Researcher: The target is the molybdenum cofactor carrier from a Rhodospirillaceae bacterium.

Target sequence: MSSEPDSYVIDKIVSGGQTGVDRAALDAALRLGIECGGWCPLGRWAEDGEIAEHYPLQETESPDPAERTSLNVSESDGTLVLADEGLDDGSMLTVELAQKLGKSCLIFDFQGKGHVSDVRDWIVRDEVKILNVAGGRESTSPGIYELSIGFLTELFGSLKS

Starting minibinder: DEFIEAFEEFLRDRGIDVSDIKDFDEFFDVVLEFFRYLRDNGLHKQFGFFTISDYREIFRELQ

Here is the predicted structure of the unmutated complex.
């Protein structure tokens, strides 16, 4: 039937490479064959150690995670922030930067009333082509990787065109 | 709306009058403090998902 690779309404997934939500976004994109990338801190630092080389991330000039967060927000069309039981401090920074930079941003808490379709509808409505994905890290939100990988796999699958 | 009611109570408890908030940037700083309040008090699950544009509309409604 199809001899062409799958096509998606988004062009690229970016994240900061941290544990939890960031890592889930990269893993989901890789599993589905969606281009991924983004900025990570100098030294490829994450709380579980050096980010594996197969994740196609660029290093900022600073080990400060805030610099990579700012670049990922500013160089994307929209930011999805995933939380479980509220925004941690890193996620708060991401939301603040998106607002200050005038970038589209959706905040989704797994404990709340939203669904994958709400996020899909936002992506289509705001014409998000480069999607930045941010959210909790595993140390502050234990289990958030597993929640995020399931959610994002379903979301990205729903974006096939 | 549960968000609006909770947010208005938060503002009242802090003595914040929305008519004194000059623009959306200032309003959103208050929203970030509200998010921190919700997290610190285990109240986050009432609200699900929002876009930044949703908060801009709330700002207009509270003027």
């Amino acid at each position: 039937m199809s001899s062409e690779p799958d096509s998606y309404v988004i062009d690229k997934i970016v994240s900061g490479g941290q544990t939890g939500v960031d890592r889930a976004a990269l893993d989901a994109a890789l599993r589905l064959g969606i281009e991924c990338g983004g900025w990570c801190p100098l030294g490829r630092w994450a709380e579980d150690g050096e980010i594996a080389e197969h994740y196609p991330l660029q290093e900022t000039e600073s080990p400060d995670p805030a610099e990579r967060t700012s670049l990922n927000v500013s160089e994307s069309d929209g930011t999805l922030v995933l939380a479980d039981e509220g925004l941690d401090d890193g996620s708060m920074l991401t939301v603040e930067l998106a607002q200050k930079l005038g970038k589209s941003c959706l905040i989704f808490d797994f404990q709340g009333k939203g669904h994958v379709s709400d996020v899909r509808d936002w992506i289509v409505r705001d014409e998000v082509k480069i999607l930045n994905v941010a959210g909790g890290r595993e140390s502050t939100s234990p289990g958030i990787y597993e929640l995020s990988i399931g959610f994002l796999t379903e979301l990205f699958g729903s974006l096939k065109s | 709306d549960e968000f609006i009611e909770a947010f208005e109570e938060f503002l009242r408890d802090r003595g914040i009058d929305v008519s004194d908030i000059k623009d959306f940037d200032e309003f959103f700083d208050v929203v970030l403090e509200f998010f921190r309040y919700l997290r610190d008090n285990g109240l986050h699950k009432q609200f699900g998902f929002f876009t930044i544009s949703d908060y801009r509309e709330i700002f207009r409604e509270l003027q």

Modeller: All structures and outcomes here are computed predictions, unverified by measurement.

Researcher: As a first step, would p.Phe35Asn help or hurt the interaction with the target?

Modeller: Hurt, and badly, the prediction says. Phe35, on the binder's second helix, rests against target Leu87, Met92 and Ile107, whereas asparagine makes no lasting contact. A small polar side chain probably leaves that hydrophobic patch poorly covered. The starting design remains the current lead.

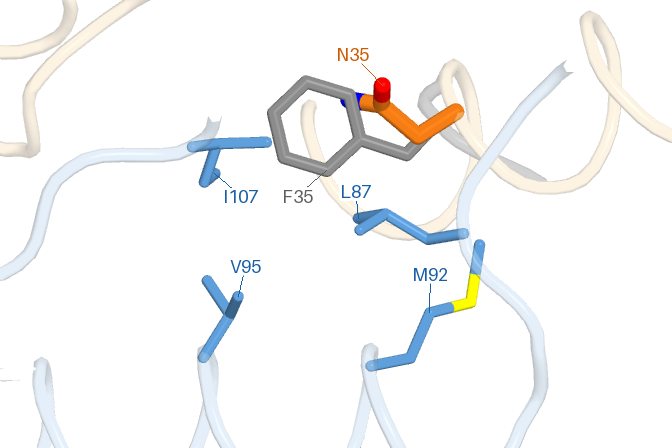
Binder p.Phe35Asn, with the old side chain gray, the new one orange, and target Leu87, Met92, Val95 and Ile107 blue. These views use one predicted model apiece and draw its polar contacts as dashes; the text follows the consensus of the predictions, so the two can differ.

Researcher: Does p.His44Phe help or hurt?

Modeller: It helps predicted binding and joins the current lead. In this binder loop, histidine hydrogen-bonds to the backbone of target Glu85 and touches Glu85, Gly86 and Gln111. Phenylalanine keeps Gly86 and shifts onto Leu87, Ile107 and Asp109. Covering hydrophobic surface seems to be worth more than the lost hydrogen bond.

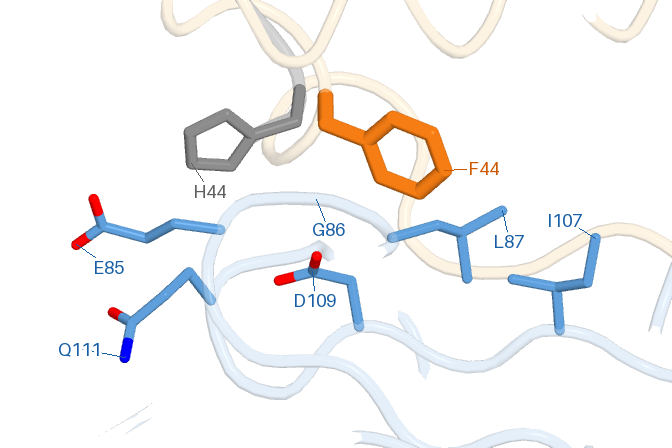
Binder p.His44Phe among target Glu85, Gly86, Leu87, Ile107, Asp109 and Gln111.

Researcher: Frankly, is p.Phe50Ile bad news for binding?

Modeller: Yes, modelled binding suffers, so Phe50 stays. Either residue in this binder loop forms a backbone-to-backbone hydrogen bond with Ile107, on a target strand, so the contacts don't explain the loss.

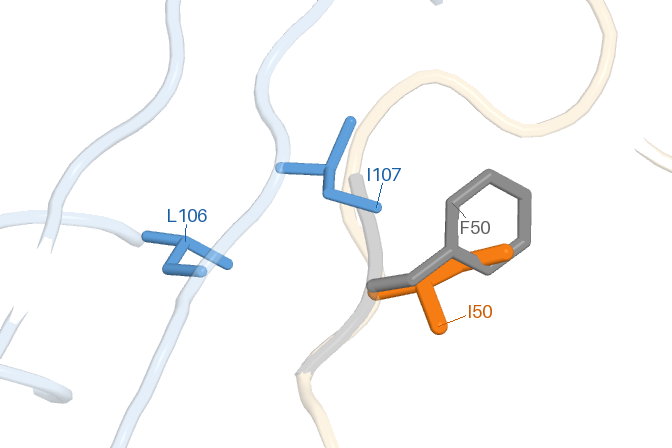
Binder p.Phe50Ile beside target Leu106 and Ile107.

Researcher: Does p.Leu32Ile + p.Phe44Glu do anything to binding at all?

Modeller: Yes, it weakens predicted binding, and the pair is dropped. On the binder's second helix, Ile32 touches target Glu96 as leucine does. Binder Glu44 trades the ring's contacts for target Glu85 and Gln111, and binder Phe35 loses target Met92. Repulsion from Glu85 and poorer hydrophobic packing are plausible causes, though neither mutation is tested alone.

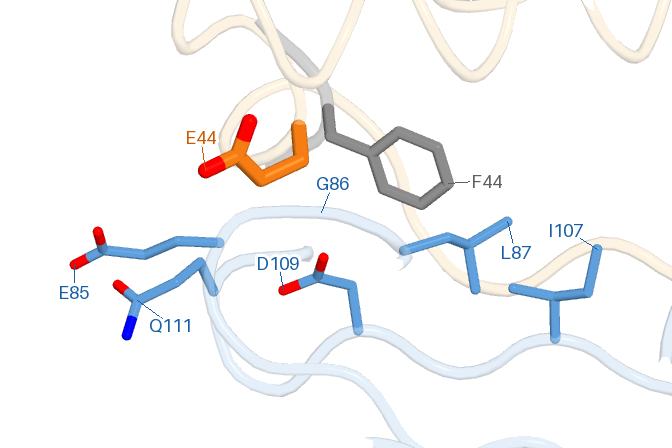
Binder p.Phe44Glu with target Glu85, Gly86, Leu87, Ile107, Asp109 and Gln111.

Researcher: Should I prioritize p.Phe35Tyr when choosing which binders to make?

Modeller: No, keep the current lead; computed binding falls. Tyrosine still meets target Leu87, Met92 and Ile107, but its hydroxyl may suit that oily patch poorly. The binder loop also adjusts: Phe47 gains a backbone hydrogen bond to target Lys113, Gly48 loses its bond to target Asp109, and Phe44 and Phe49 leave target Ile107 and Gly114, respectively.

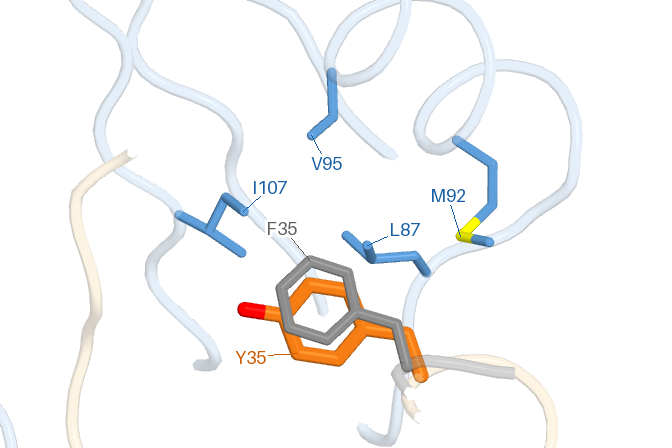
Binder p.Phe35Tyr facing target Leu87, Met92, Val95 and Ile107.

Researcher: Would p.Glu2Ala + p.Phe24Leu + p.Phe49Gly help or hurt the interaction?

Modeller: Hurt, with a large predicted loss, so none is kept. On the binder's first helix, Ala2 gives up a salt bridge to target Lys113; on its second, Leu24 only grazes target Gln99, where phenylalanine packs. Binder loop residue Phe49 covers target Leu106, Phe108, Gly114 and Asp118, while glycine hardly reaches the surface and may loosen the loop. Any of these could contribute.

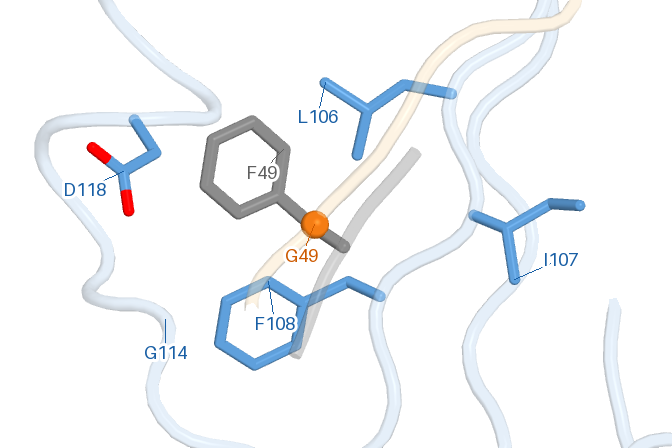
Binder p.Phe49Gly with target Leu106, Ile107, Phe108, Gly114 and Asp118.

Researcher: Does p.Phe49Pro help or hurt?

Modeller: It helps, by prediction, and enters the current lead. Proline retains target Phe108, Gly114 and Asp118 but lets go of Leu106, and binder Gly48 loses its backbone bond to target Asp109. The contacts alone don't account for a gain. Proline restricts the backbone, so it may hold the loop in a shape that fits.

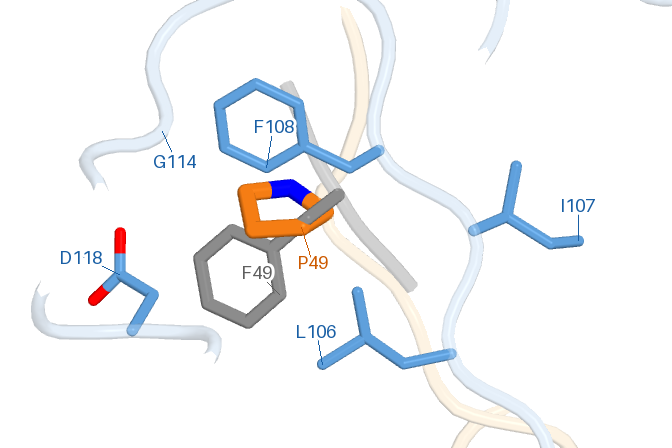
Binder p.Phe49Pro near target Leu106, Phe108, Gly114 and Asp118.

Researcher: Is p.Arg39His + p.Tyr55Arg bad news for binding?

Modeller: Yes, binding is expected to suffer, and the current lead stands. Arg39, on the binder's second helix, forms a salt bridge with target Asp89 and a hydrogen bond to Leu87's backbone. Histidine loses both, bonding to target Glu85's backbone while staying against Gly86. On the binder's third helix, Arg55 loses tyrosine's faint touch on target Ile107. New binder loop contacts apparently don't compensate, but the blame can't be divided.

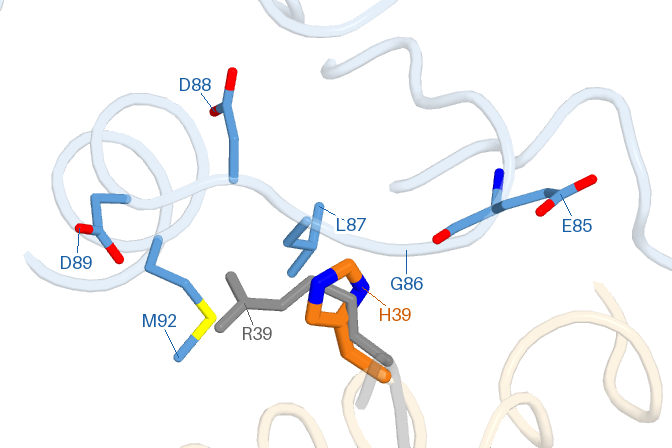
Binder p.Arg39His beside target Glu85, Gly86, Leu87 and Asp89.

Researcher: Does p.Phe35Leu do anything to binding at all?

Modeller: Not really; it is predicted to be neutral, so Phe35 stays. Leucine holds target Leu87 and Met92, though both it and binder Phe44 lose target Ile107. Set beside asparagine and tyrosine, this suggests that a wholly nonpolar side chain matters more here than an aromatic ring.

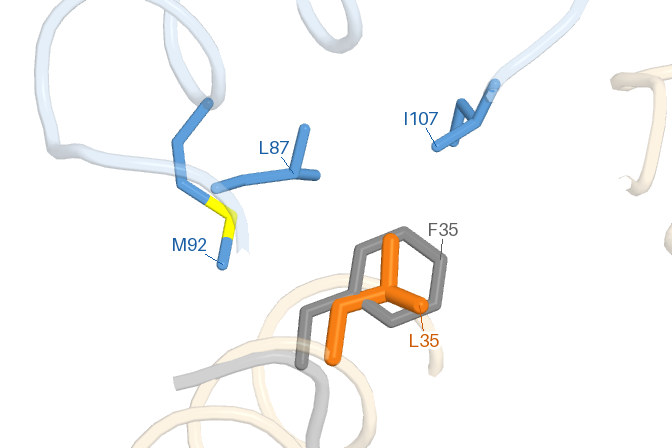
Binder p.Phe35Leu with target Leu87, Met92 and Ile107.

Researcher: With Pro49 now in the binder, should I prioritize p.Phe50Ile?

Modeller: No, predicted binding falls again, and Phe50 is retained. The backbone bond to target Ile107 survives, while binder Phe44 loses Ile107 and other loop contacts form. The neutral step just before shows those same shifts, so they explain little. Perhaps isoleucine, branching close to the backbone, fits this spot less well.

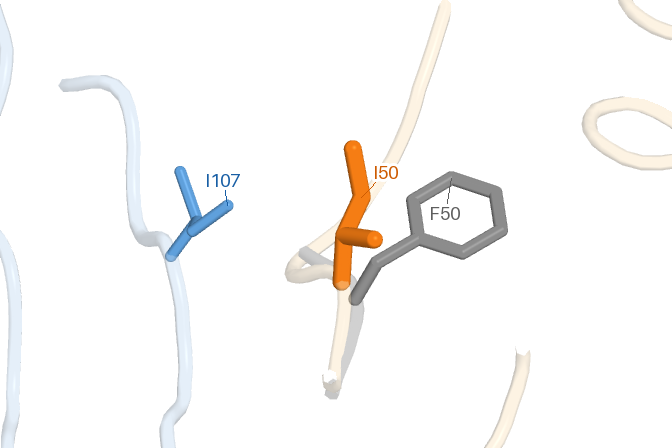
Binder p.Phe50Ile next to target Ile107.

Researcher: Would p.Glu8Ile + p.Leu38Ala + p.Gln46Lys help or hurt the interaction?

Modeller: Help, according to the prediction, and all three join the current lead. Binder helix positions 8 and 38 have no stable target contact before or after, and loop position 46 only brushes target Lys113 either way. The effect may be indirect: binder Phe47 gains a backbone bond to Lys113, and binder Pro49 and Phe50 settle onto target Leu106 and Ile107, respectively, as binder Phe35 and Phe44 leave Ile107. No single mutation can take the credit.

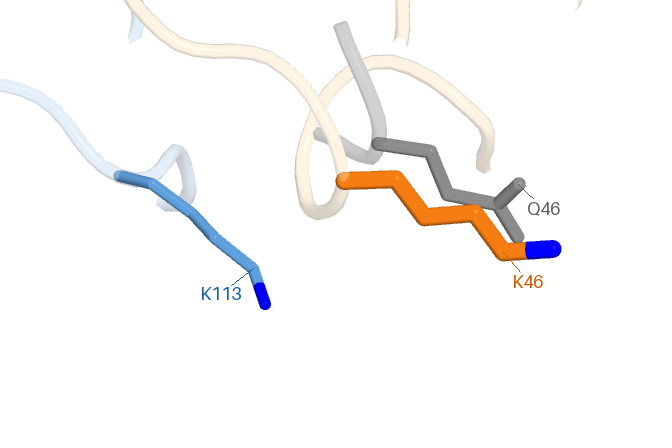
Binder p.Gln46Lys near target Lys113.

Researcher: Does p.Ile4Pro + p.Leu11Met + p.Arg39Lys help or hurt?

Modeller: Neither; modelled binding is about the same, and the current lead is unchanged. Positions 4 and 11, in the binder's first helix, make no lasting target contact in either form. Binder Lys39 exchanges arginine's salt bridge to target Asp89 and bond to Leu87 for a hydrogen bond to Glu85's backbone, lying against Gly86 and Leu87. That could be an even trade, or the mutations could offset one another.

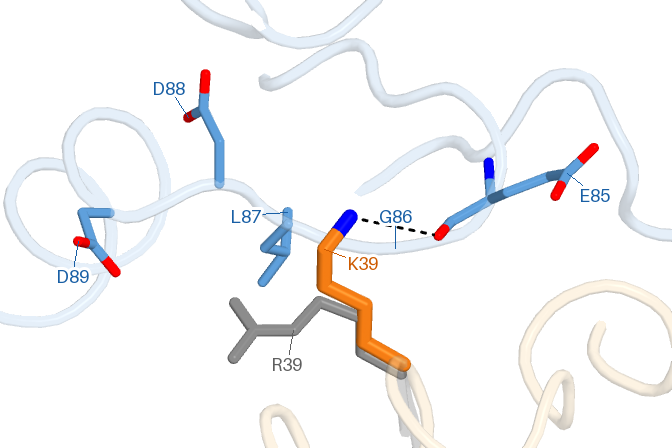
Binder p.Arg39Lys with target Glu85, Gly86, Leu87, Asp88 and Asp89.

Researcher: Frankly, is p.Phe3Met + p.Arg39Lys bad news for binding?

Modeller: No, good news: predicted binding rises, and both enter the current lead. Binder position 3, in the first helix, has no stable target contact with either residue. Lys39 again bonds to target Glu85's backbone and lies along Gly86 and Leu87, which may suit its charged tip and hydrocarbon stem. Since the same contacts appear in the previous, neutral step, the accompanying mutations probably matter, and lysine's own share is unknown.

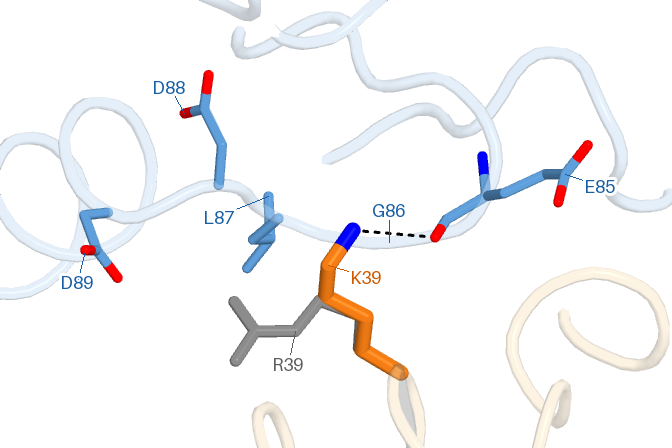
Binder p.Arg39Lys alongside the target stretch from Glu85 to Asp89.

Researcher: Does p.Phe28Leu + p.Leu32Thr do anything to binding at all?

Modeller: Yes, it sharply weakens computed binding, so neither is kept. Both sit on the binder's second helix, facing a target helix. Leu28 keeps target Gln99 but loses Val95; Thr32 keeps target Met92 and hydrogen-bonds to Glu96 instead of packing against it. Binder Asp25, Phe35 and Lys39 also lose contacts. Together, the smaller side chains probably loosen the fit between the helices more than new hydrogen bonds can repair.

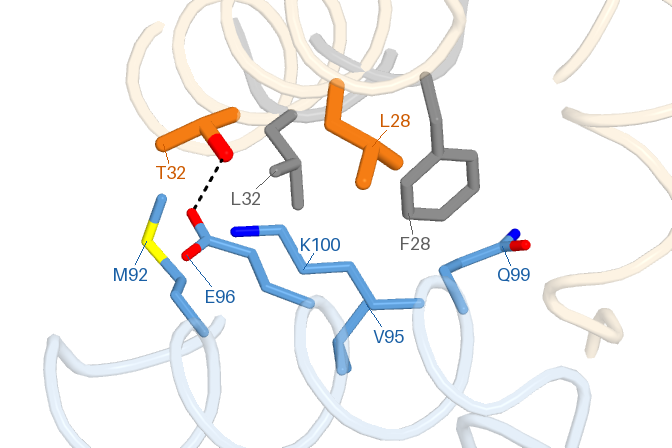
Binder p.Phe28Leu + p.Leu32Thr opposite target Met92, Val95, Glu96, Gln99 and Lys100.

Researcher: Should I prioritize p.Phe44Trp?

Modeller: No particular reason to; expected binding is essentially unchanged, and Phe44 stays. Tryptophan keeps target Gly86, Leu87 and Asp109 and adds Glu85 and Ile107, while binder Pro49 loses target Leu106. The site seems to accept a larger ring without rewarding it.

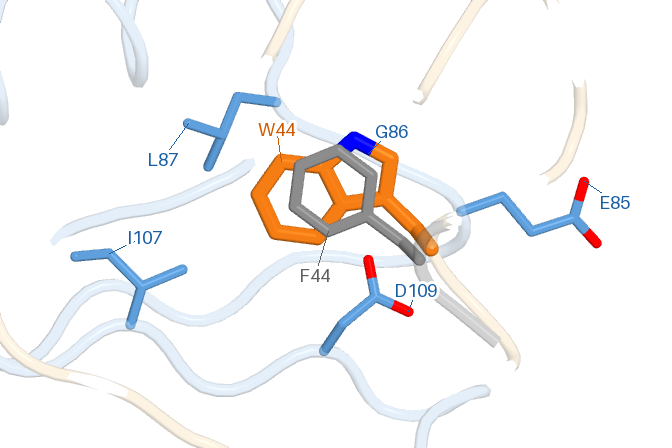
Binder p.Phe44Trp among target Glu85, Gly86, Leu87, Ile107 and Asp109.

Researcher: Would p.Pro49Thr help or hurt the interaction?

Modeller: Neither, really, in the prediction, so the current lead keeps proline. Threonine maintains target Leu106, Phe108 and Asp118, losing Gly114. Proline's ring therefore looks dispensable; a compact side chain that still packs here may be enough.

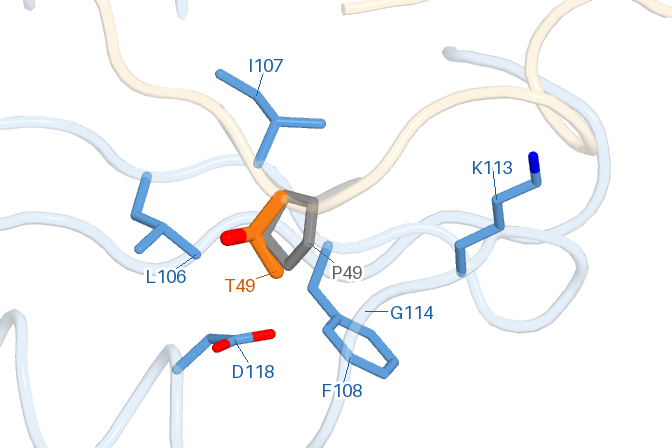
Binder p.Pro49Thr with target Leu106, Phe108, Gly114 and Asp118.

Researcher: Does p.Phe28Leu + p.Phe44Asn help or hurt?

Modeller: It hurts predicted binding and is set aside. Binder Leu28 again loses target Val95, touching Glu96 and Gln99. Binder Asn44 only skims the area where phenylalanine presses on target Gly86, Leu87 and Asp109. Both mutations remove hydrophobic contact, a likely cost, but this step doesn't separate them.

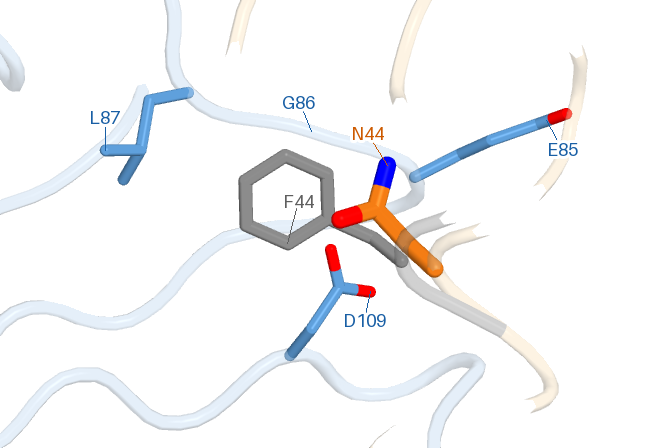
Binder p.Phe44Asn near target Glu85, Gly86, Leu87 and Asp109.

Researcher: Is p.Lys45Tyr + p.Pro49Asp + p.Thr51Trp bad news for binding?

Modeller: Yes, modelled binding suffers greatly, and the current lead stands. In the binder loop, Tyr45 has only glancing contacts where lysine rests on target Gln111. Asp49 keeps target Leu106 but loses Phe108 and Gly114, and brings its negative charge near Asp118. Trp51 extends from target Leu106 to Trp122 and Arg125. Repulsion and lost packing may outweigh that extra reach, though no mutation is isolated.

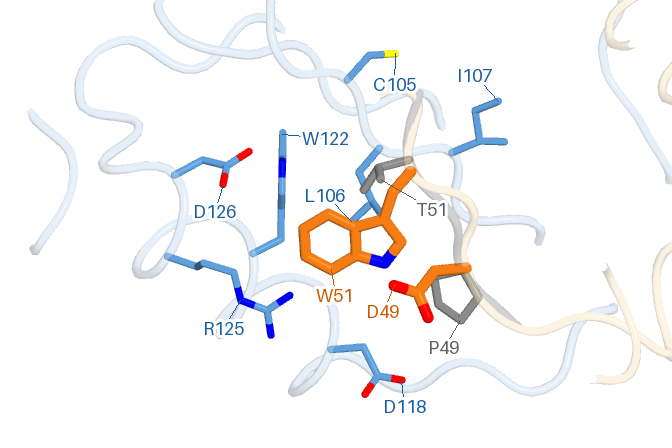
Binder p.Pro49Asp + p.Thr51Trp with target Leu106, Asp118, Trp122 and Arg125.

Researcher: Which design comes out best overall?

Modeller: The one carrying p.Phe3Met + p.Glu8Ile + p.Leu38Ala + p.Arg39Lys + p.His44Phe + p.Gln46Lys + p.Phe49Pro. It is predicted to bind far better than the start, with a confidently modelled interface.

Final sequence: DEMIEAFIEFLRDRGIDVSDIKDFDEFFDVVLEFFRYAKDNGLFKKFGPFTISDYREIFRELQ

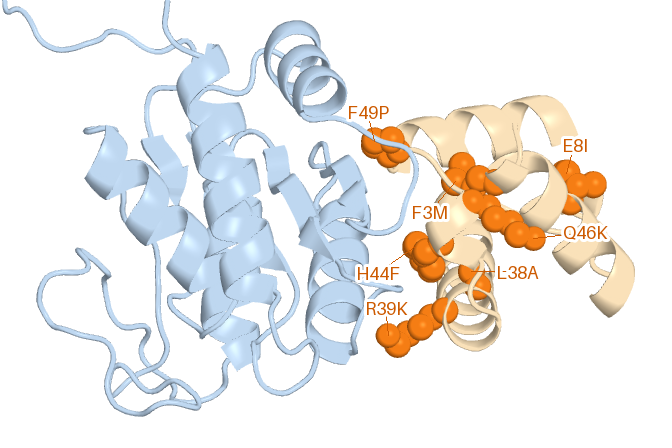
The whole final complex, with the target pale blue, the binder pale orange and side chains that differ from the start as orange spheres.

Researcher: What does this target want from a binder?

Modeller: The predictions favor a hydrophobic face on the binder's second helix: Phe28 against target Val95 and Gln99, Leu32 against target Met92 and Glu96, and phenylalanine or leucine at 35 over target Leu87 and Met92. At binder position 39, lysine or arginine supplies a long, positive side chain beside an acidic target loop.

In the binder loop, they favor phenylalanine or tryptophan at 44, compact proline or threonine at 49, and phenylalanine over isoleucine at 50. Backbone hydrogen bonds tie binder Phe47, Phe50 and Ile52 to target Lys113, Ile107 and Cys105, respectively, and binder Glu2 adds a salt bridge to Lys113.

They disfavor polar groups at binder position 35. On the weaker evidence of combined mutations, they also disfavor shrinking 28 and 32, glycine at 49, asparagine at 44, and acidic side chains at 44 or 49, close to target Glu85 and Asp118.